Student: An aspartate on a target helix takes three hydrogen bonds from the starting antibody's light chain. It belongs to 50S ribosomal protein L17 from Pseudomonadota.

Target: MRHGHRGRKFGRKRSQRKALLTGLASSLVRYEQIRTTLAKAKDIRPIVEKLVTVGKKGDLAATRRAFSILRDNELVKKLSILGDRYKTRHGGYTRIMKAGFRYGDMAPMAIIEFIDRDPNAKPKKPAEATDSGADEATTKSVEAAAS

Starting antibody Fv: VH: QVQLQQSDAELVKPGASVKISCKASGYTDTGYSIHWVKQKPEQGLEWIGYIDMDSGYTKYNEKFKGKATLTADKSSSTAYMQLNSLTSEDSAVYFCKMSAFGYWGQGTTLTVSS VL: DIVMTQSQKFMSTSLGNRVSVTCKASQNVGISVAWFQQKPGQSPKTLIYSASVRHSGVPDRFTGSGSGTDFTLTINNVQSEDLAEYFCQQHSSTPFTFGGGTKLEIK

Computed backbone of the complex, before any changes:
């Protein structure tokens, strides 16, 4: 037979993965802390740190570049705030912490967050610990951090 | 909740040195900076410098180079400021502050008596 | 060094009023300005950072605005607990300088 199915499959899979990673990166920018798989946390870290660096520049070209990735004016404004926060920091802006395993498939889980994060970025909740049932906590980030 | 606890007030003689501590609690990460600020009674605030708790990198206000030395102990989440060759001009309240928008310590009063 | 000027040393107001505390930078600092409140005998408290973002636990009657060189802290519906000294600080470049302060009183 032919290889046409393979090409189309790979194209869709790559596009779906890019959309997933962009969604996770947007959630991290918005909430400054998310819970996801360790592999996804490692994949989004360089994306998010590049976006913060773009936010530090603050010019029109940087704003357009950030919007092309995030497609959200509020998140682009948030990047300016993050760029301001890390203006004089040298070193990375995020860290990854291991957070056990997901039930079902035992996927290694992680928390990825900004260094010196704003604890007020997430909605507050009596049990501030991230809900254990959501492997995509950031796409379902309706939970509030408890004080 | 994040809290910065500073060491107690100090009464010292001119020429001495003092080391003021600032311990962070309620925040388990070392990925922040501690800034130090001087305030004389009825006067404004002066930025002394900061230390990155993670890397140990320091940046000083040129006015305080040689006067202040900033250090950190990651394992105890404690930053230190040593002030040397004290004079009456060093009598002030000294604050630590966590990062750009962070929390303030309660202040440490330093009195250098002639 | 960037000079931060708070031209009003003292302001007097009545409960429930709106007041605006101004701060001017000697050069462009973008949005790299914070506002602090200090009550007598207490440490400063962070109100606003990045020119307009309220710190955790700060009531929404406190708002910050401005960019570049001109910055304003606005206190709506002034309460008795708002009697304090207010400082701006730039964090665009070192040294991170403060304004001289503005004392708010109720008359």
């Amino acid at each position: 037979m032919r290889h046409g199915h393979r090409g189309r499959k790979f194209g869709r899979k790559r596009s779906q993965r890019k959309a997933l990673l962009t969604g996770l990166a947007s959630s991290l920018v918005r909430y400054e802390q998310i819970r996801t798989t360790l592999a996804k946390a490692k994949d989004i870290r360089p994306i998010v740190e590049k976006l913060v660096t773009v936010g530090k520049k603050g010019d029109l070209a940087a704003t357009r570049r950030a919007f092309s990735i995030l497609r959200d004016n509020e998140l682009v404004k948030k990047l300016s705030i993050l760029g301001d926060r890390y203006k004089t920091r040298h070193g990375g802006y995020t860290r990854i912490m291991k957070a056990g395993f997901r039930y079902g498939d035992m996927a290694p889980m992680a928390i990825i967050e900004f260094i010196d994060r704003d604890p007020n970025a997430k909605p507050k909740k009596p049990a501030e610990a991230t809900d254990s049932g959501a492997d995509e906590a950031t796409t379902k980030s309706v939970e509030a951090a408890a004080s | 909740q994040v809290q910065l606890q500073q060491s107690d007030a100090e009464l010292v003689k001119p020429g001495a040195s003092v080391k003021i501590s600032c311990k962070a609690s309620g925040y388990t990460d070392t990925g922040y900076s501690i800034h130090w600020v001087k305030q004389k009674p009825e006067q404004g605030l002066e930025w002394i410098g900061y230390i990155d708790m993670d890397s140990g990198y320091t940046k000083y206000n040129e006015k305080f180079k040689g006067k202040a030395t900033l250090t950190a102990d990651k394992s105890s989440s404690t930053a230190y400021m040593q002030l040397n060759s004290l004079t009456s001009e060093d009598s002030a309240v000294y604050f630590c502050k966590m990062s750009a928008f962070g929390y303030w310590g309660q202040g440490t009063t330093l009195t250098v008596s002639s | 060094d960037i000079v931060m000027t708070q031209s009003q040393k003292f302001m007097s107001t009545s409960l429930g009023n709106r007041v605006s505390v101004t701060c001017k930078a000697s050069q462009n600092v973008g949005i790299s300005v914070a506002w602090f409140q200090q009550k007598p005998g207490q440490s400063p408290k962070t109100l606003i950072y990045s020119a307009s973002v309220r710190h955790s636990g700060v009531p929404d009657r406190f708002t910050g605005s401005g960019s570049g060189t001109d910055f304003t802290l606005t206190i709506n519906n002034v309460q008795s607990e708002d009697l304090a000294e207010y400082f701006c600080q730039q964090h665009s470049s070192t040294p991170f300088t403060f304004g001289g302060g503005t004392k708010l009183e109720i008359k």

Tutor: That is Asp84. Numbering runs sequentially along each chain; residues marked heavy or light are the antibody's, and the rest are the target's. All structures and outcomes here are computed, not measured.

Student: Light His91 rests against Asp84 and hydrogen-bonds to it. Would the H91Q mutant be preferred over the starting design?

Tutor: No, predicted binding is about equal, so the start stays. Glutamine leaves Asp84 and only grazes Lys87, while heavy Tyr27 gains a hydrogen bond to Asp116, perhaps compensating.

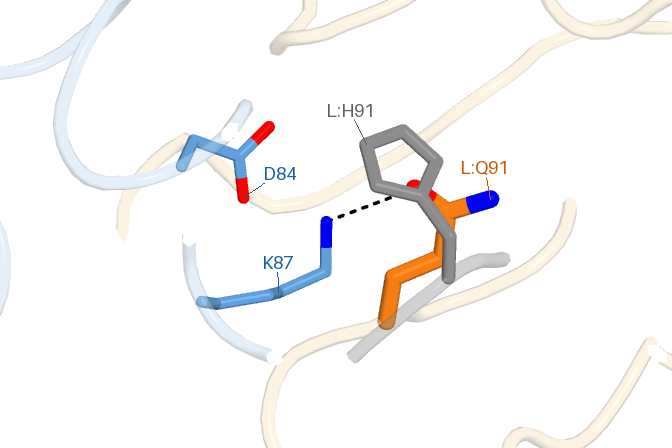
Light H91Q near Asp84 and Lys87, with the old side chain gray, the new one orange and target residues blue. In every panel, a dashed line is a polar contact in that particular model; some don't hold up in repeat predictions, and the text doesn't count them.

Student: Light Ser92 just brushes Lys87. Does S92Y hurt binding?

Tutor: Yes, badly, the prediction says. No reliable pose emerges; the ring may be too large here.

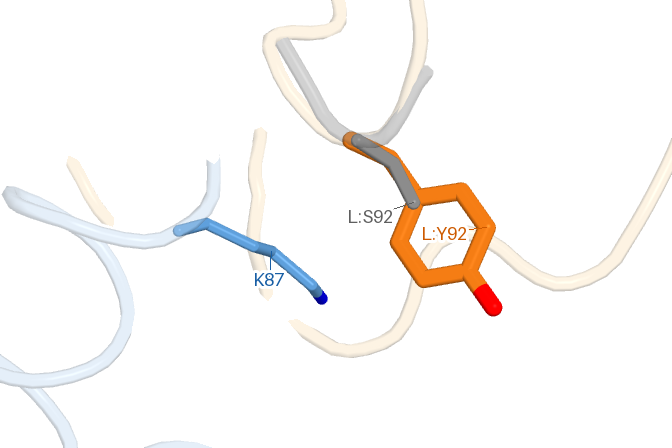
Light S92Y overlaid on the earlier pose, beside Lys87.

Student: Light Tyr49, in the framework, hydrogen-bonds to Asp118. Up, down or flat for Y49D?

Tutor: Predicted binding goes down, and the pose is uncertain. The replacement probably swaps a hydrogen-bond donor for a charge that Asp118 repels.

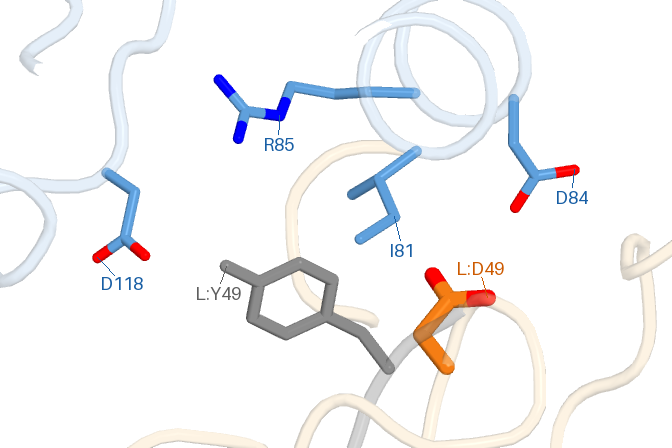
Light Y49D with Ile81, Asp84, Arg85 and Asp118.

Student: Light Ser32 hydrogen-bonds to Asp84. Your verdict on S32N: tighter, looser or the same?

Tutor: Much looser in the model, with no dependable placement. Asparagine can donate hydrogen bonds too, but may not fit where the small hydroxyl does.

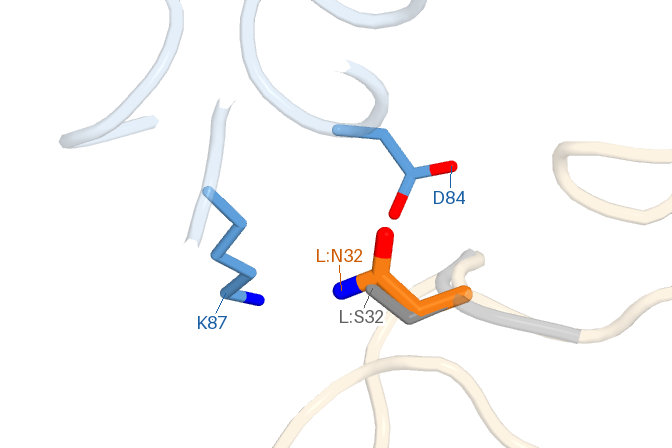
Light S32N overlaid on the earlier pose, near Asp84 and Lys87.

Student: Heavy Phe101, in CDR-H3, lies against Arg85. Would F101D be preferred?

Tutor: No, the start is expected to bind far better, and the mutant has no trustworthy pose. Arg85 is positive, but nearby Asp116 and Asp118 may repel another acid.

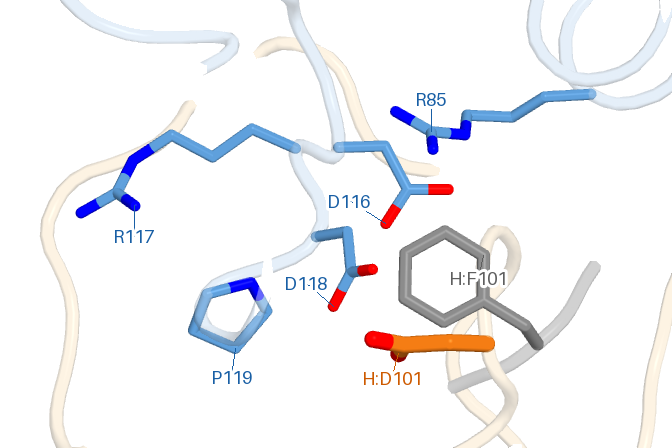
Heavy F101D overlaid on the earlier pose, with Arg85, Asp116 and Asp118.

Student: Light Ile31 sits against Ser80 and Asp84. Does I31W hurt?

Tutor: Yes, predicted binding falls sharply, and the antibody cannot be placed with confidence. Tryptophan likely crowds the helix.

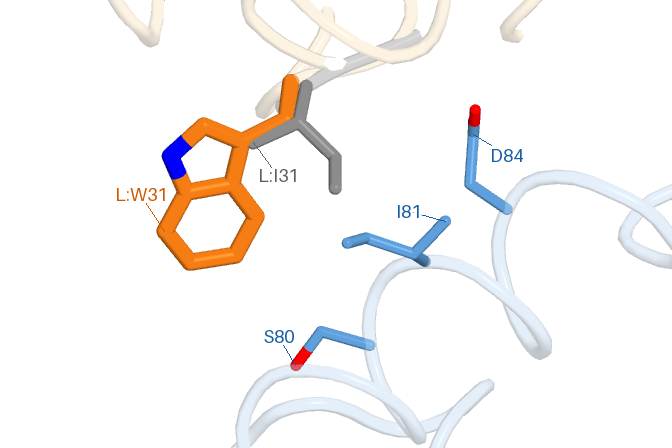
Light I31W overlaid on the earlier pose, by Ser80, Ile81 and Asp84.

Student: Heavy Asp52, in CDR-H2, forms a salt bridge with Arg89. Up, down or flat for D52Y?

Tutor: Up, by prediction, making this the best design so far. Tyrosine hydrogen-bonds to Arg89 and Asp116 and lies against both, plus Ile115. A broad ring with a polar tip apparently offers more than the charge pair did.

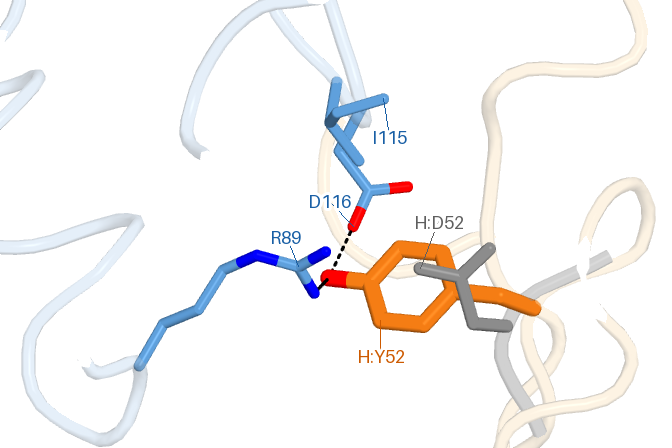
Heavy D52Y with Arg89, Ile115 and Asp116, the old binder overlaid on the new pose.

Student: In that design, heavy Ala100 makes no consistent contact. What is the verdict on A100H?

Tutor: Tighter, as modelled, so we keep it too. Histidine settles against Arg85, Tyr86 and Asp116, plausibly filling unused space. The pose shifts: heavy Tyr27 and heavy Asp29 gain hydrogen bonds to Asp116, though the latter loses a salt bridge with Arg117.

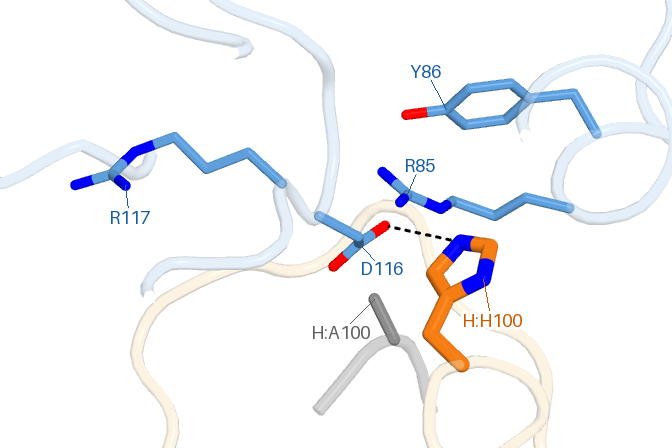
Heavy A100H among Arg85, Tyr86, Asp116 and Arg117.

Student: Heavy Ser33, in CDR-H1, has no stable contact either. Would S33T be preferred over the best design so far?

Tutor: No, its computed binding is far weaker. Threonine hydrogen-bonds to Asp116, but the pose moves, and heavy Tyr27 and heavy Asp29 lose contacts with that residue. The new bonds seem to cost a better arrangement.

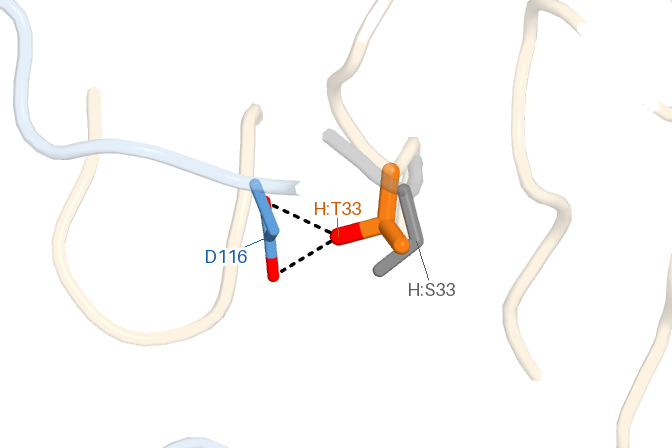
Heavy S33T beside Asp116, the old binder overlaid on the new pose.

Student: Light Ser50 touches Ile81 and hydrogen-bonds to Asp84. Does S50W hurt?

Tutor: Yes, severely in the prediction, which finds no convincing pose. Tryptophan removes the hydroxyl and presumably lacks room against the helix.

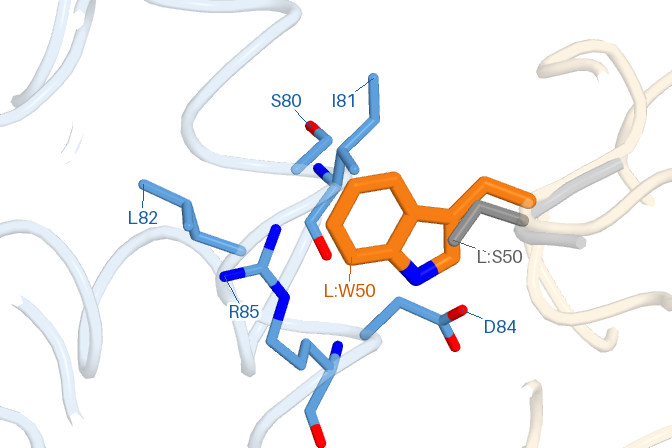
Light S50W overlaid on the earlier pose, near Ile81, Asp84 and Arg85.

Student: Back to light Ser92, which skims Lys87. Up, down or flat for S92R?

Tutor: Far down, the model says. Arginine presses against Lys87, positive beside positive, and heavy Gly31 and heavy Tyr32 lose backbone hydrogen bonds to Asp116. Given the tyrosine result, size may matter as well as repulsion.

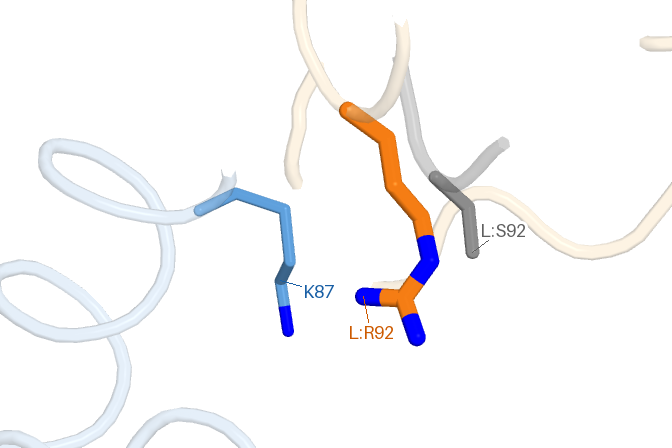
Light S92R beside Lys87.

Student: Heavy Tyr27 leans on Asp116 and hydrogen-bonds to it. Your verdict on Y27F?

Tutor: Looser, by prediction. Phenylalanine keeps no regular contact, the pose shifts, and heavy Gly31 and heavy Tyr32 lose backbone bonds to the target. The hydroxyl probably helps anchor this loop.

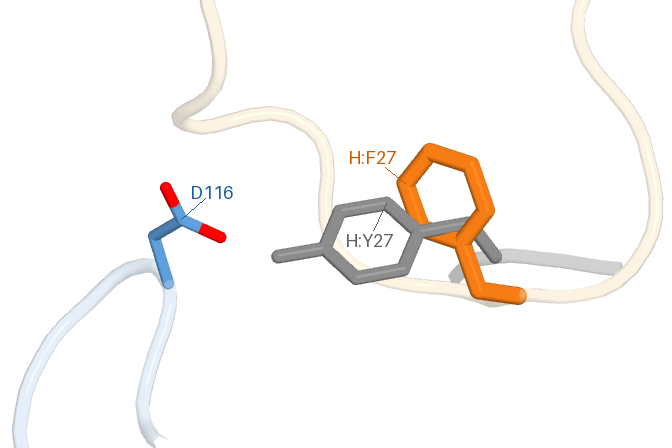
Heavy Y27F near Asp116.

Student: Heavy Phe101 now rests on Arg85, Arg117 and Asp118. Would F101W be preferred?

Tutor: No, the best design so far is expected to bind better. Tryptophan touches Arg85, Asp116 and Arg117, and heavy Ser99 gains a hydrogen bond to Asp116, but heavy Tyr27 and heavy Asp29 stop packing there. The extra bulk may displace them.

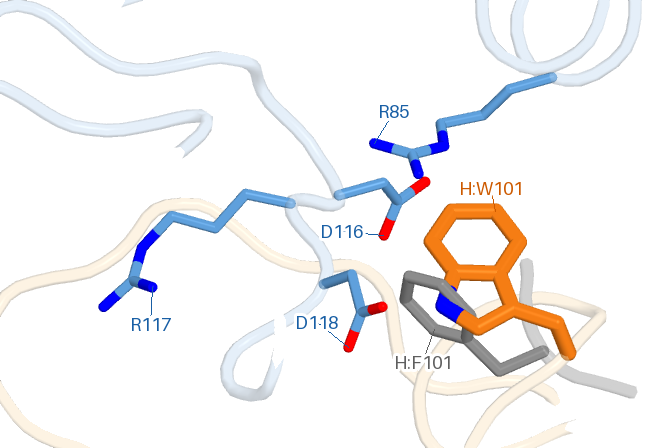
Heavy F101W with Arg85, Asp116, Arg117 and Asp118.

Student: Heavy His100 contacts Arg85, Tyr86 and Asp116. Does H100P hurt?

Tutor: Yes, modelled binding drops steeply, leaving no credible pose. Proline removes the imidazole and may also distort the backbone here.

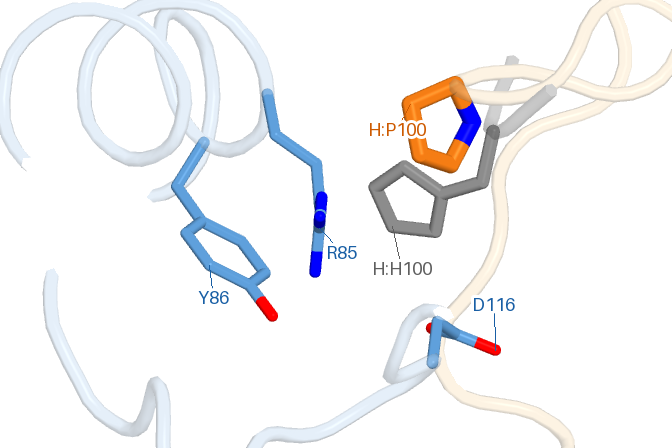
Heavy H100P overlaid on the earlier pose, with Arg85, Tyr86 and Asp116.

Student: Next door, heavy Phe101 still meets Arg85, Arg117 and Asp118. Up, down or flat for F101P?

Tutor: Up in the prediction, giving a new best design so far. Proline has no lasting target contact, but heavy His100 gains a hydrogen bond to Arg85, while losing touch with Tyr86; heavy Tyr27 also stops packing on Asp116. The contacts don't fully explain the gain. Perhaps a compact, uncharged proline shapes the loop as aspartate and tryptophan cannot.

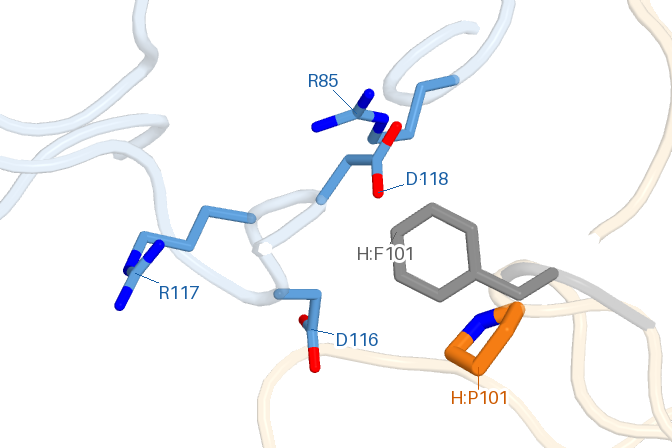
Heavy F101P near Arg85, Asp116, Arg117 and Asp118.

Student: Heavy Tyr50 lies against Thr88. What is the verdict on Y50Q?

Tutor: Looser, as computed. Glutamine hardly reaches Thr88, suggesting that the flat ring covers it better than a flexible amide.

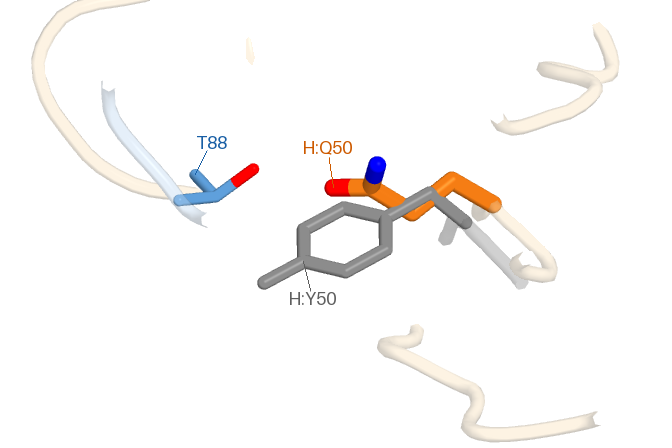
Heavy Y50Q beside Thr88.

Student: Heavy Asp29 forms a salt bridge with Arg95 and hydrogen-bonds to the backbone of Asp116, despite their like charges. Would D29F be preferred?

Tutor: No, predicted binding is far weaker. Phenylalanine lies against Arg95, Glu113 and Arg117, but both polar links go, as does the backbone bond from heavy Gly31 to Asp116. Packing apparently cannot substitute for them.

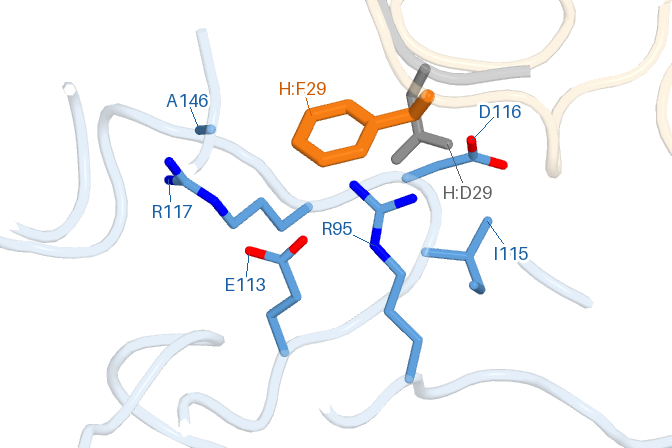
Heavy D29F with Arg95, Glu113, Asp116 and Arg117.

Student: Which design is best overall?

Tutor: The one carrying heavy D52Y, A100H and F101P, predicted to bind far better than the start, with a confidently modelled interface.

Its sequence: VH: QVQLQQSDAELVKPGASVKISCKASGYTDTGYSIHWVKQKPEQGLEWIGYIYMDSGYTKYNEKFKGKATLTADKSSSTAYMQLNSLTSEDSAVYFCKMSHPGYWGQGTTLTVSS VL: DIVMTQSQKFMSTSLGNRVSVTCKASQNVGISVAWFQQKPGQSPKTLIYSASVRHSGVPDRFTGSGSGTDFTLTINNVQSEDLAEYFCQQHSSTPFTFGGGTKLEIK

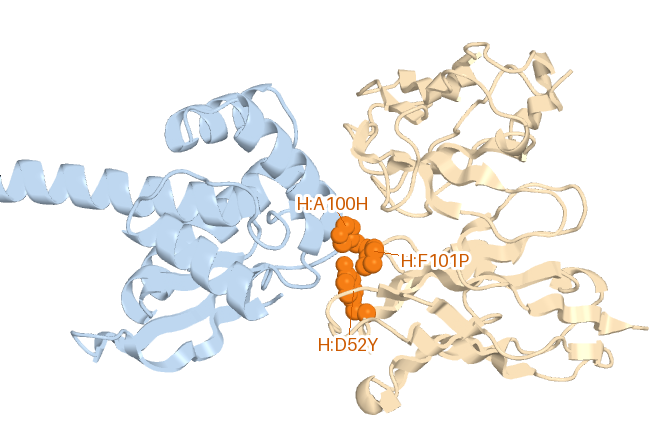
The final complex, with the target pale blue, the binder pale orange and side chains differing from the start as orange spheres.

Student: So what does this target want?

Tutor: At Asp84, the predictions favor small hydroxyl donors, light Ser32 and light Ser50, with light Ile31 packed alongside; light 91 accepts histidine or glutamine. Around Asp116, they favor an undisturbed CDR-H1: the hydroxyl of heavy Tyr27, the backbone bonds of heavy Gly31 and heavy Tyr32, and heavy Asp29 paired with Arg95. Thr88 and Arg89 suit tyrosines at heavy 50 and 52, and Arg85 suits heavy His100 followed by proline.

They disfavor larger side chains at light 31, 32, 50 and 92 or heavy 33 and 101, acids at light 49 or heavy 101, a positive charge facing Lys87, and proline at heavy 100. A new contact seems worth little if it loosens the hold on Asp116.